The starting design is a helical minibinder of 85 residues that lies against a largely helical surface of its target, a bacterial DUF4242 domain-containing protein.

Target sequence: MLRKYVIERNVAGIGAEPVEALCGIALQSNRVLDELGTGVQWLHSYVVDDKTYCVYLARDPELIREHARRAGIPADAIAEVKSVMEPTMAPA

Starting binder sequence: MKLSFEEAKRIARRAARHGPRSAEWALIGIVGVWAADGVEDEEELERRIRRLLGDFVDERTLEELLESSRPNFREARASEEELAR

Backbone model:
């Protein structure tokens, strides 16, 4: 069973990097994900000034740590998503 | 999906316009894909990086990018050899 996680990665200056640098990171990440199989899946990431918030599905957080280790990227905090709040939850 | 040489060149050169660190980030991914696609030795790696950037960045920058790319390539090759067993 896959669970959803938000990973925080501290990466100095990442928010100023051009899309082509982010593409290189994505190529590396995708190669490692292919190696690890379907038990860990990247959905998307939010890139801010010196940090990323990465949204993953994984069987367990150890696969997220192994992905980070192989890809050469940090995994400074890993939080399991328990629920998602959104405006449409409120009664109309 | 494969990464063509022309796509790799576009990505690397556009990143390099922002500076050597940005080019380094782009190359991490490109070098990994090449290792996965069957590039086996560092002589071919160097030849490809020079084709991407050799006439686009100064020689000092090119040497720095080669130096940073070699360990990333070795690591990606080691991973490929382990999977092939």
């Amino acid at each position: 069973m896959l669970r959803k996680y938000v990973i925080e990665r501290n990466v100095a200056g990442i928010g100023a990097e051009p899309v082509e640098a982010l593409c290189g990171i994505a190529l590396q990440s995708n190669r490692v994900l292919d190696e690890l199989g379907t038990g860990v899946q990247w959905l998307h990431s939010y890139v801010v000034d010196d940090k990323t918030y990465c949204v993953y599905l994984a069987r367990d957080p150890e696969l997220i740590r192994e992905h980070a280790r192989r890809a050469g990227i940090p995994a400074d905090a890993i939080a399991e998503v328990k629920s998602v709040m959104e405006p449409t939850m409120a009664p109309a | 999906m494969k990464l063509s040489f022309e796509e790799a060149k576009r990505i690397a050169r556009r990143a390099a316009r922002h500076g050597p660190r940005s080019a380094e980030w782009a190359l991490i991914g490109i070098v990994g894909v090449w290792a996965a696609d069957g590039v086996e030795d560092e002589e071919e790696l160097e030849r490809r990086i020079r084709r991407l950037l050799g006439d686009f960045v100064d020689e000092r920058t090119l040497e720095e990018l080669l130096e940073s790319s070699r360990p990333n390539f070795r690591e990606a090759r080691a991973s490929e050899e382990e999977l092939a067993r």

Every structure here, and every verdict on whether a substitution strengthens binding, weakens it or leaves it alone, comes from computation rather than experiment.

The binder's second helix runs through the middle of the interface. Its Arg21 hydrogen-bonds to the backbone of target Ala12, and its Ser22 hydrogen-bonds to target Glu17 while resting on Pro18. Binder Trp25 covers the target's Val11, Glu17, Ala21 and Ile25. Farther along, binder Ile28 meets target Gln28, binder Gly29 makes a backbone hydrogen bond with target Gly24, and binder Val33 sits against target Leu27.

Two other helices flank this one. In the first, Ile11, Arg14 and Ala15 gather around target Glu20, with Ile11 also reaching target Cys23 and His18 touching target Pro18. In the fourth, Ser79, Glu80 and Leu83 lie by target Glu35.

The first mutant changes alanine 36 to valine in the second helix, and predicted binding is stronger. The alanine only grazes target Arg31, whereas valine packs against it. Arginine has a hydrocarbon stem beneath its charged tip, so a somewhat larger nonpolar neighbour plausibly buries more surface. This mutant becomes the current lead.

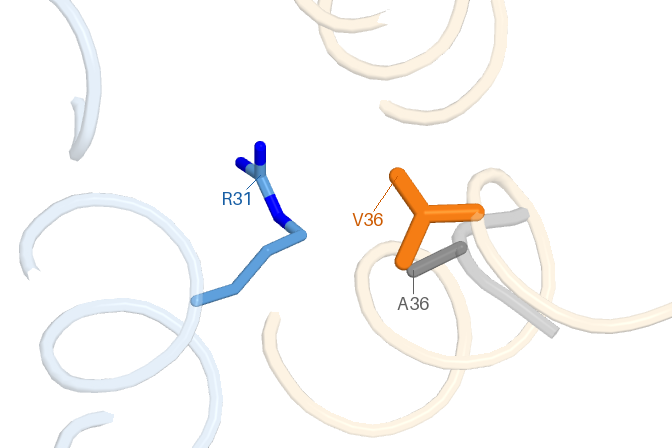
Alanine 36 to valine beside target Arg31, with the old side chain in gray, the new one in orange and the target in blue. Only one of the repeated predictions is pictured each time, with dashes for its possible hydrogen bonds; a bond that most other predictions lack is treated as absent in the text.

Taking the same position from valine 36 to leucine weakens predicted binding. Leucine still lies against target Arg31, but binder Ile11 loses target Cys23 and binder Ala15 loses target Glu20. The longer side chain may tilt the binder enough to disturb its first helix. Val36 stays.

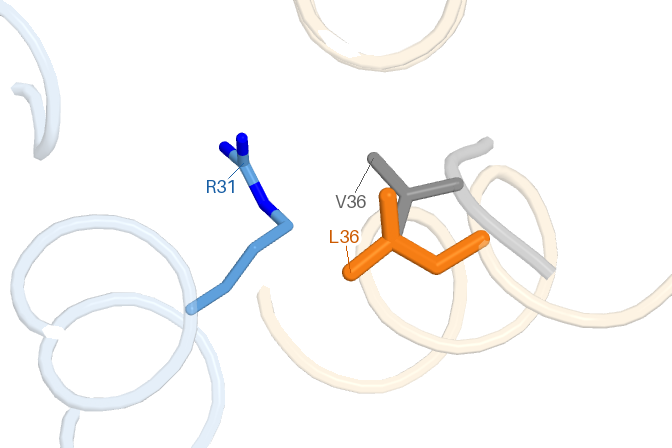
Valine 36 to leucine, shown with target Arg31.

With glycine 32 to asparagine, a turn earlier in that helix, predicted binding is far weaker. The glycine lightly brushes target Gln28 and Arg31, and the mutant cannot be placed reliably on the target. The helices probably approach too closely here to admit an asparagine side chain.

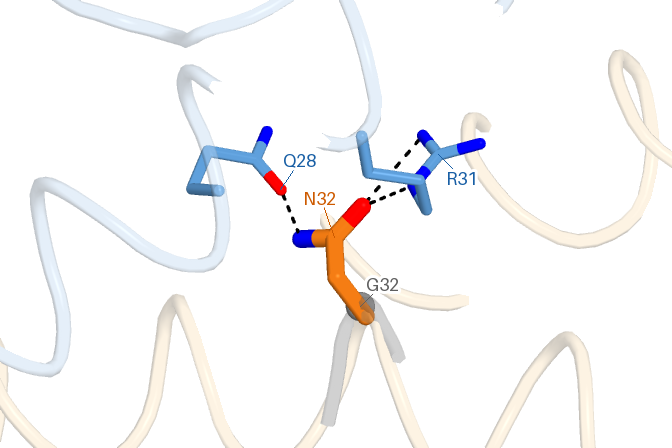
Glycine 32 to asparagine, near target Gln28 and Arg31.

Changing alanine 26 to lysine, also in the second helix, makes predicted binding much weaker. The alanine's methyl group sits just within reach of target Glu20, Ala21 and Gly24, and with lysine no dependable complex emerges. A positive charge near that glutamate might look attractive, but there may be no room for the long chain that carries it.

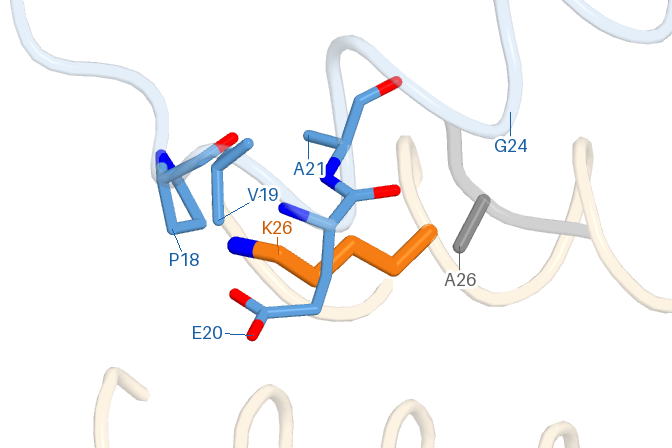
Alanine 26 to lysine, laid onto the earlier design's pose, with target Glu20, Ala21 and Gly24.

The opposite charge, alanine 26 to aspartate, also gives far weaker predicted binding, and the binder's position is again uncertain. Repulsion from target Glu20 could contribute. Since both charges fail, however, the simpler inference is that this tight spot accommodates neither extra bulk nor a buried charge.

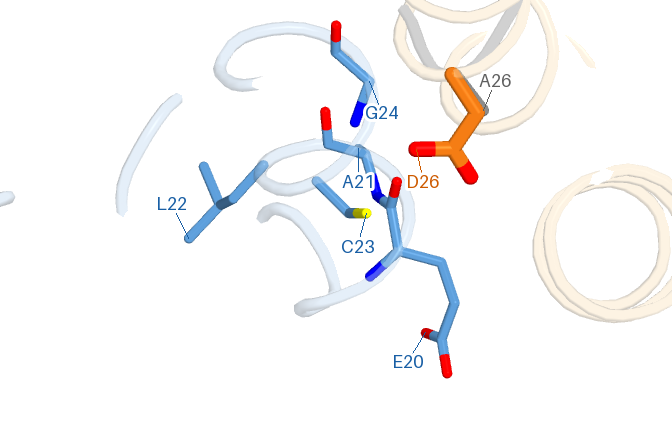
Alanine 26 to aspartate, overlaid on the earlier design's pose beside target residues Glu20 through Gly24.

Valine 33 to isoleucine leaves predicted binding about the same. Both branched side chains reach from the second helix to target Leu27. A new hydrogen bond from the backbone of binder Gly32 to target Arg31 brings no evident benefit, and the current lead keeps its valine.

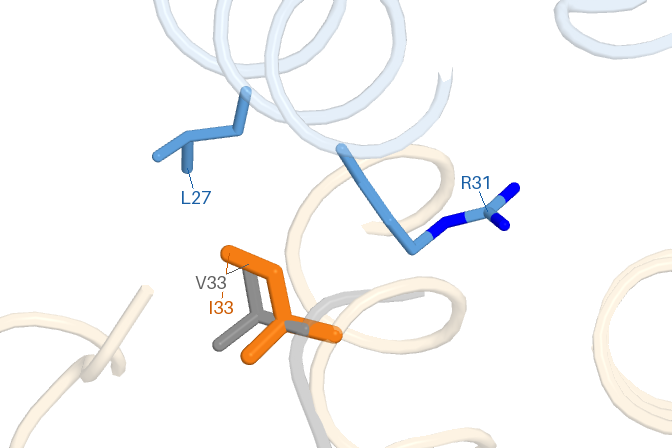
Valine 33 to isoleucine, with target Leu27 and Arg31.

Near the start of the second helix, arginine 21 to phenylalanine results in weaker predicted binding. Arginine donates a hydrogen bond to the backbone of target Ala12, while the aromatic ring cannot and finds no lasting contact of its own. This target loop seems to suit a long polar partner.

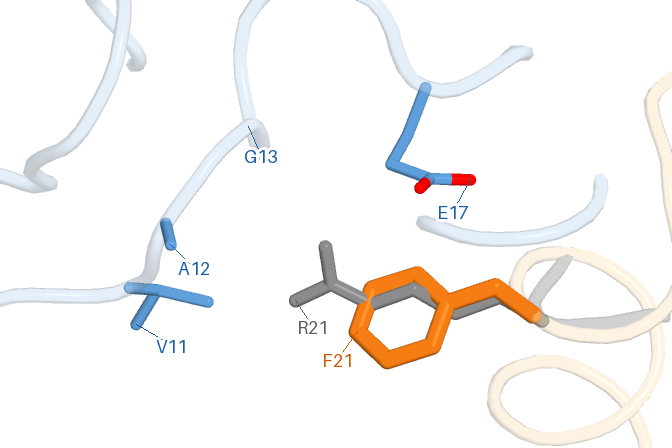
Arginine 21 to phenylalanine, by target Val11, Ala12, Gly13 and Glu17.

Glycine 32 to alanine adds a single methyl group, and predicted binding becomes far weaker. The alanine presses on target Gln28 and Arg31, and binder Ala76 also gains contact with that arginine. Yet binder Val36, Ile11 and Ala15 lose their packing on target Arg31, Cys23 and Glu20, respectively. The methyl may act as a wedge between the helices, so that a new local contact costs the fit as a whole.

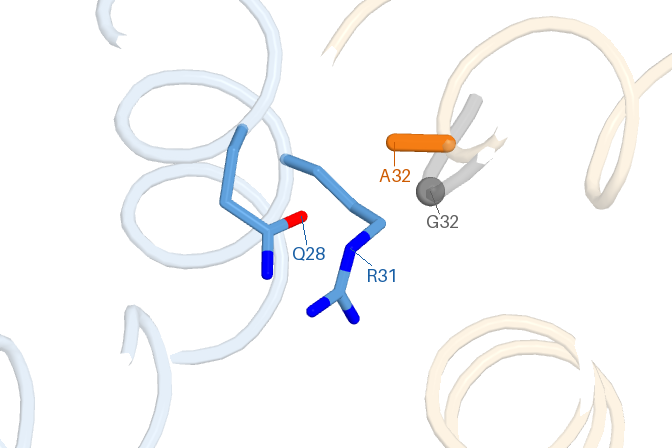
Glycine 32 to alanine, facing target Gln28 and Arg31.

In the first helix, alanine 15 to glutamate greatly weakens predicted binding. The alanine rests against target Glu20, and the mutant has no well-defined docking arrangement. Bringing two carboxylates together is usually unfavourable, although the larger size alone could be responsible.

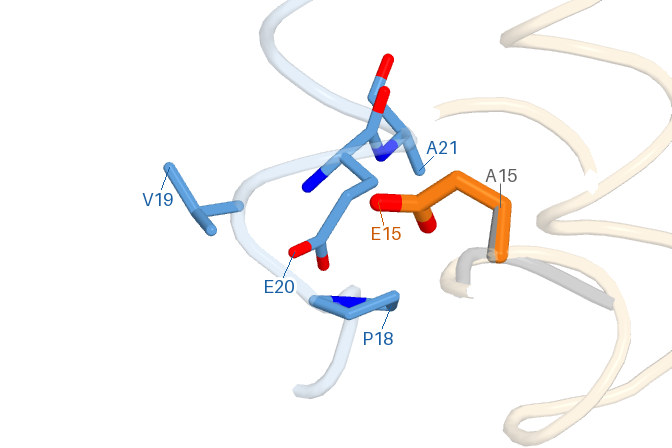
Alanine 15 to glutamate, placed on the earlier design's pose near target Pro18, Glu20 and Ala21.

For leucine 3 to phenylalanine, in the binder's N-terminal loop, predicted binding is weaker. The ring settles on target Leu27, which leucine hardly reaches, and binder Glu75 gains a salt bridge to target Arg69. Meanwhile binder Ile11 parts from target Cys23, and binder Ala15 from target Glu20. The binder may be shifting into a poorer overall position to accommodate the ring.

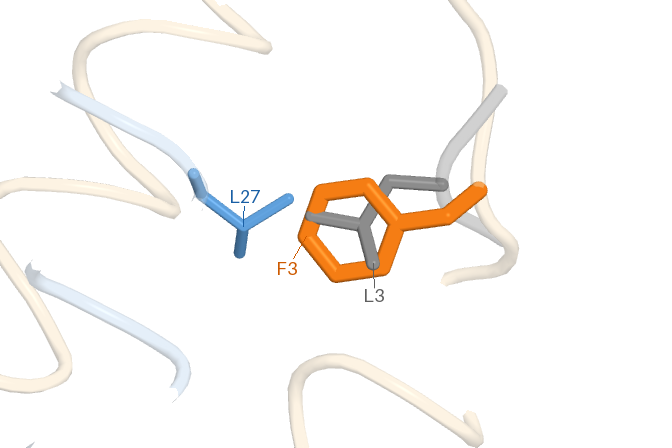
Leucine 3 to phenylalanine, next to target Leu27.

Serine 79 to valine, in the fourth helix, yields much weaker predicted binding. In the current lead the serine only skims target Glu35 and Arg70, and valine likewise skims that glutamate. Binder Leu83 loses its packing on target Glu35, while binder Arg21 gains a salt bridge to target Glu17. Valine may suit this polar edge poorly, but the contacts do not explain so large an effect.

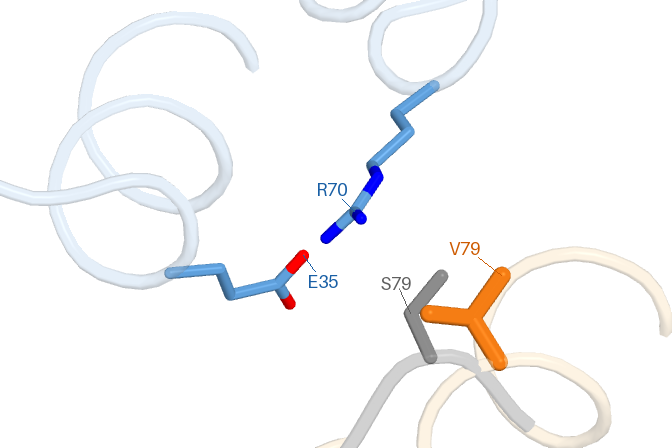
Serine 79 to valine, with target Glu35 and Arg70.

Back in the second helix, serine 22 to alanine strengthens predicted binding. Alanine gives up the hydrogen bond to target Glu17 but stays against target Pro18, and binder Arg21 now forms a salt bridge with that glutamate. Binder Asn72 gains a hydrogen bond to target Gln28 and binder Ala76 meets target Arg31, though binder Ala15 loosens from target Glu20. Removing the hydroxyl may free the glutamate for a charged partner, and alanine also favours helices. This mutant, carrying Val36 and Ala22, becomes the current lead.

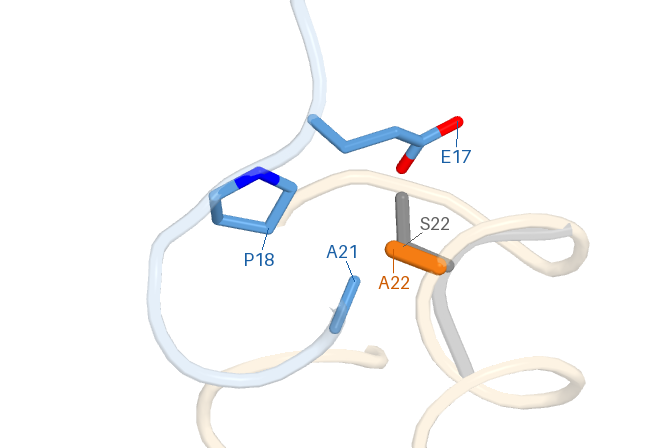
Serine 22 to alanine, among target Glu17, Pro18 and Ala21.

When the substitution is alanine 22 to leucine, predicted binding is far weaker. Alanine fits against target Pro18, but leucine leaves the binder without a trustworthy placement. Since serine and alanine are both accommodated, size is the likely limit.

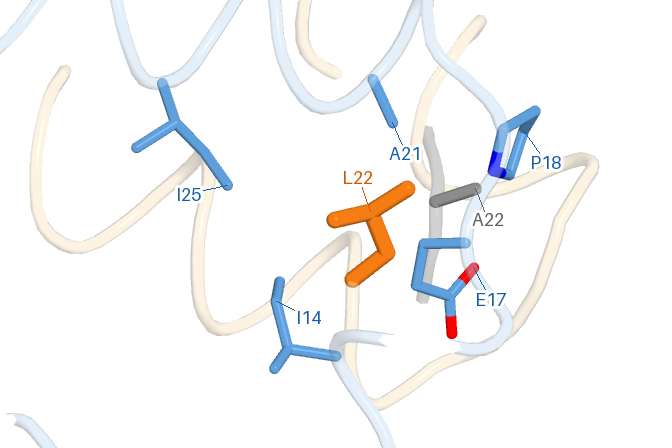
Alanine 22 to leucine, with target Ile14, Glu17, Pro18, Ala21 and Ile25.

Tryptophan 25 to methionine, a turn farther along, makes little difference to predicted binding. Methionine retains target Glu17, Ala21 and Ile25 but misses Val11. Binder Ala15 and Arg21 gain packing on target Glu20 and Glu17, respectively, while binder Asn72 and Ala76 lose their contacts. A flexible hydrophobic chain apparently covers enough of this patch to stand in for the ring. Trp25 is retained.

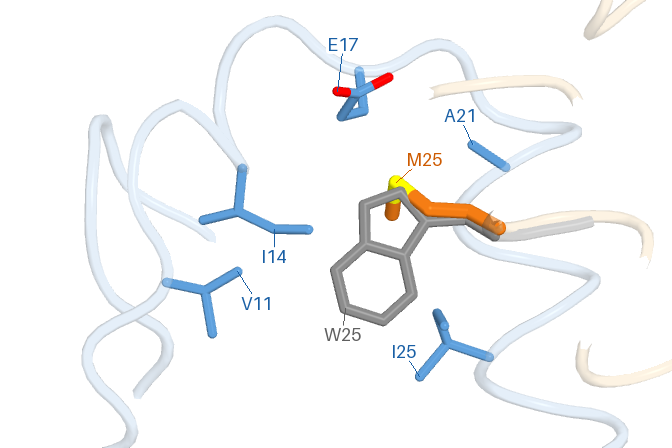
Tryptophan 25 to methionine, over target Val11, Ile14, Glu17, Ala21 and Ile25.

The mutant with alanine 15 to valine shows much weaker predicted binding. In the current lead this first-helix alanine makes only glancing contact with target Glu20 and Ala21, and with valine the complex is poorly defined. Valine is uncharged, so crowding is the explanation that best covers both this result and the earlier glutamate. Light contact need not mean spare room.

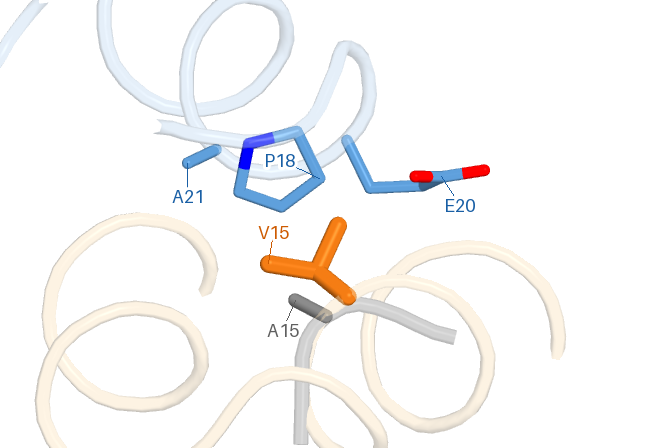
Alanine 15 to valine, superimposed on the earlier design's pose with target Pro18, Glu20 and Ala21.

At the middle of the second helix, isoleucine 28 to glutamate sharply weakens predicted binding. Isoleucine lies against target Gln28, whereas the mutant finds no reliable binding mode. Glutamate could in principle hydrogen-bond to glutamine, but lost nonpolar packing and the cost of partly burying a charge probably outweigh that.

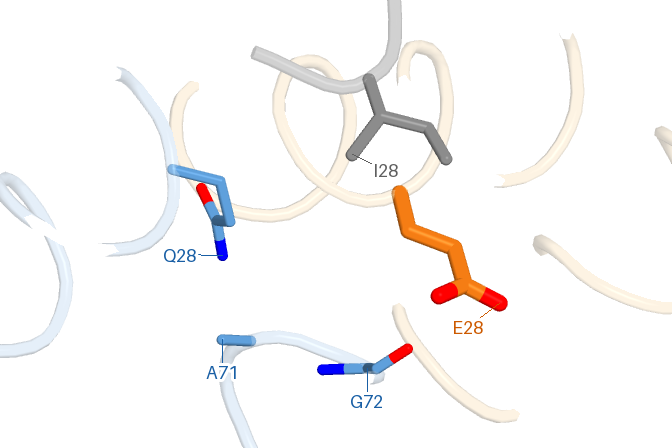
Isoleucine 28 to glutamate, near target Gln28, Ala71 and Gly72.

After valine 33 to methionine, predicted binding is essentially unchanged. Methionine contacts target Leu27 just as valine and isoleucine do, suggesting that this site accepts hydrophobic side chains of several shapes. The current lead stays as it is.

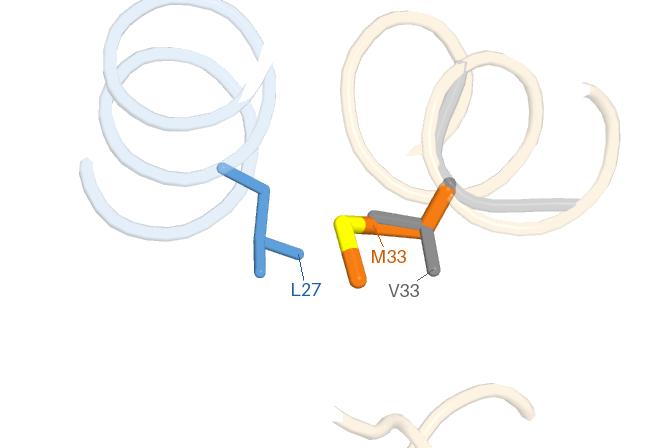
Valine 33 to methionine, against target Leu27.

Glycine 32 to isoleucine produces far weaker predicted binding. Where glycine sits close to target Gln28 and Arg31, the bulky branched residue allows no convincing placement of the binder. Polar, small and large hydrophobic replacements have all fared badly here, which points to a lack of space.

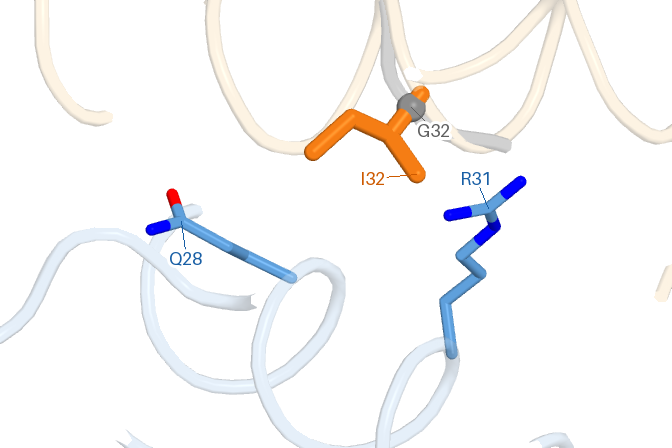
Glycine 32 to isoleucine, opposite target Gln28 and Arg31.

Reversing a charge with arginine 21 to aspartate leaves predicted binding much weaker. The hydrogen bond to the target's Ala12 backbone and the salt bridge to its Glu17 both disappear, and aspartate makes no stable contact in their place. Binder Asn72 also loses its bond to target Gln28. The short acidic side chain probably cannot reach the loop and may be repelled by the glutamate.

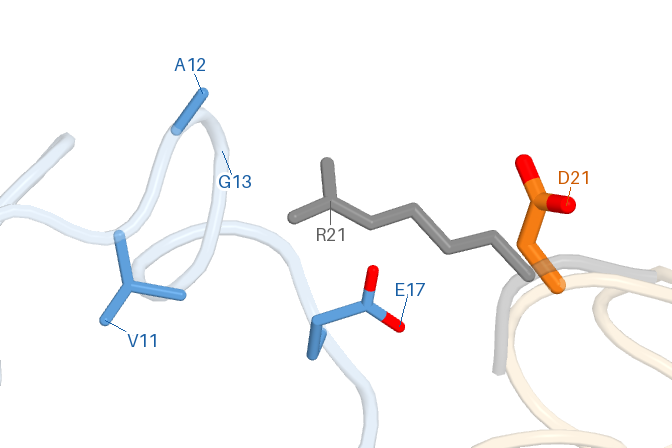
Arginine 21 to aspartate, beside target Val11, Ala12, Gly13 and Glu17.

The best design overall carries two substitutions, alanine 36 to valine and serine 22 to alanine. Its predicted binding is stronger than that of the starting design, and its interface is modelled with confidence.

Final binder sequence: MKLSFEEAKRIARRAARHGPRAAEWALIGIVGVWAVDGVEDEEELERRIRRLLGDFVDERTLEELLESSRPNFREARASEEELAR

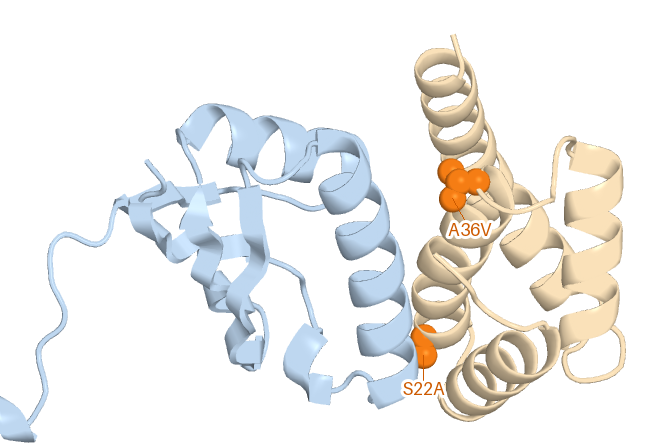
The whole final complex, with the target in pale blue, the binder in pale orange and the substituted Ala22 and Val36 side chains as orange spheres.

Against this target, the predictions favour a closely seated second helix that carries most of the interface. At binder position 21 they favour arginine, which engages both the target's Ala12 backbone and its Glu17, over an aromatic or acidic residue. Hydrophobic side chains follow along the helix: tryptophan or methionine at 25 over target Ala21 and Ile25, isoleucine rather than glutamate at 28 against target Gln28, and valine, isoleucine or methionine at 33 on target Leu27. At 36, valine suits target Arg31 better than either alanine or leucine.

The flanks support this core in the final model. Binder Ile11, Arg14 and His18 cover the target's Pro18, Glu20 and Cys23 region, and binder Met1 touches target Asn30 and Arg31. Binder Asn72, Ala76 and Leu83 meet target Gln28, Arg31 and Glu35, respectively. At the binder's edges, serine is preferred to valine at 79, and leucine to phenylalanine at 3.

The binder's smallest residues are among the least forgiving. The predictions favour glycine at 32 and alanine at 15, 22 and 26, so the main thing to avoid is added bulk or charge where the two proteins appear to come closest.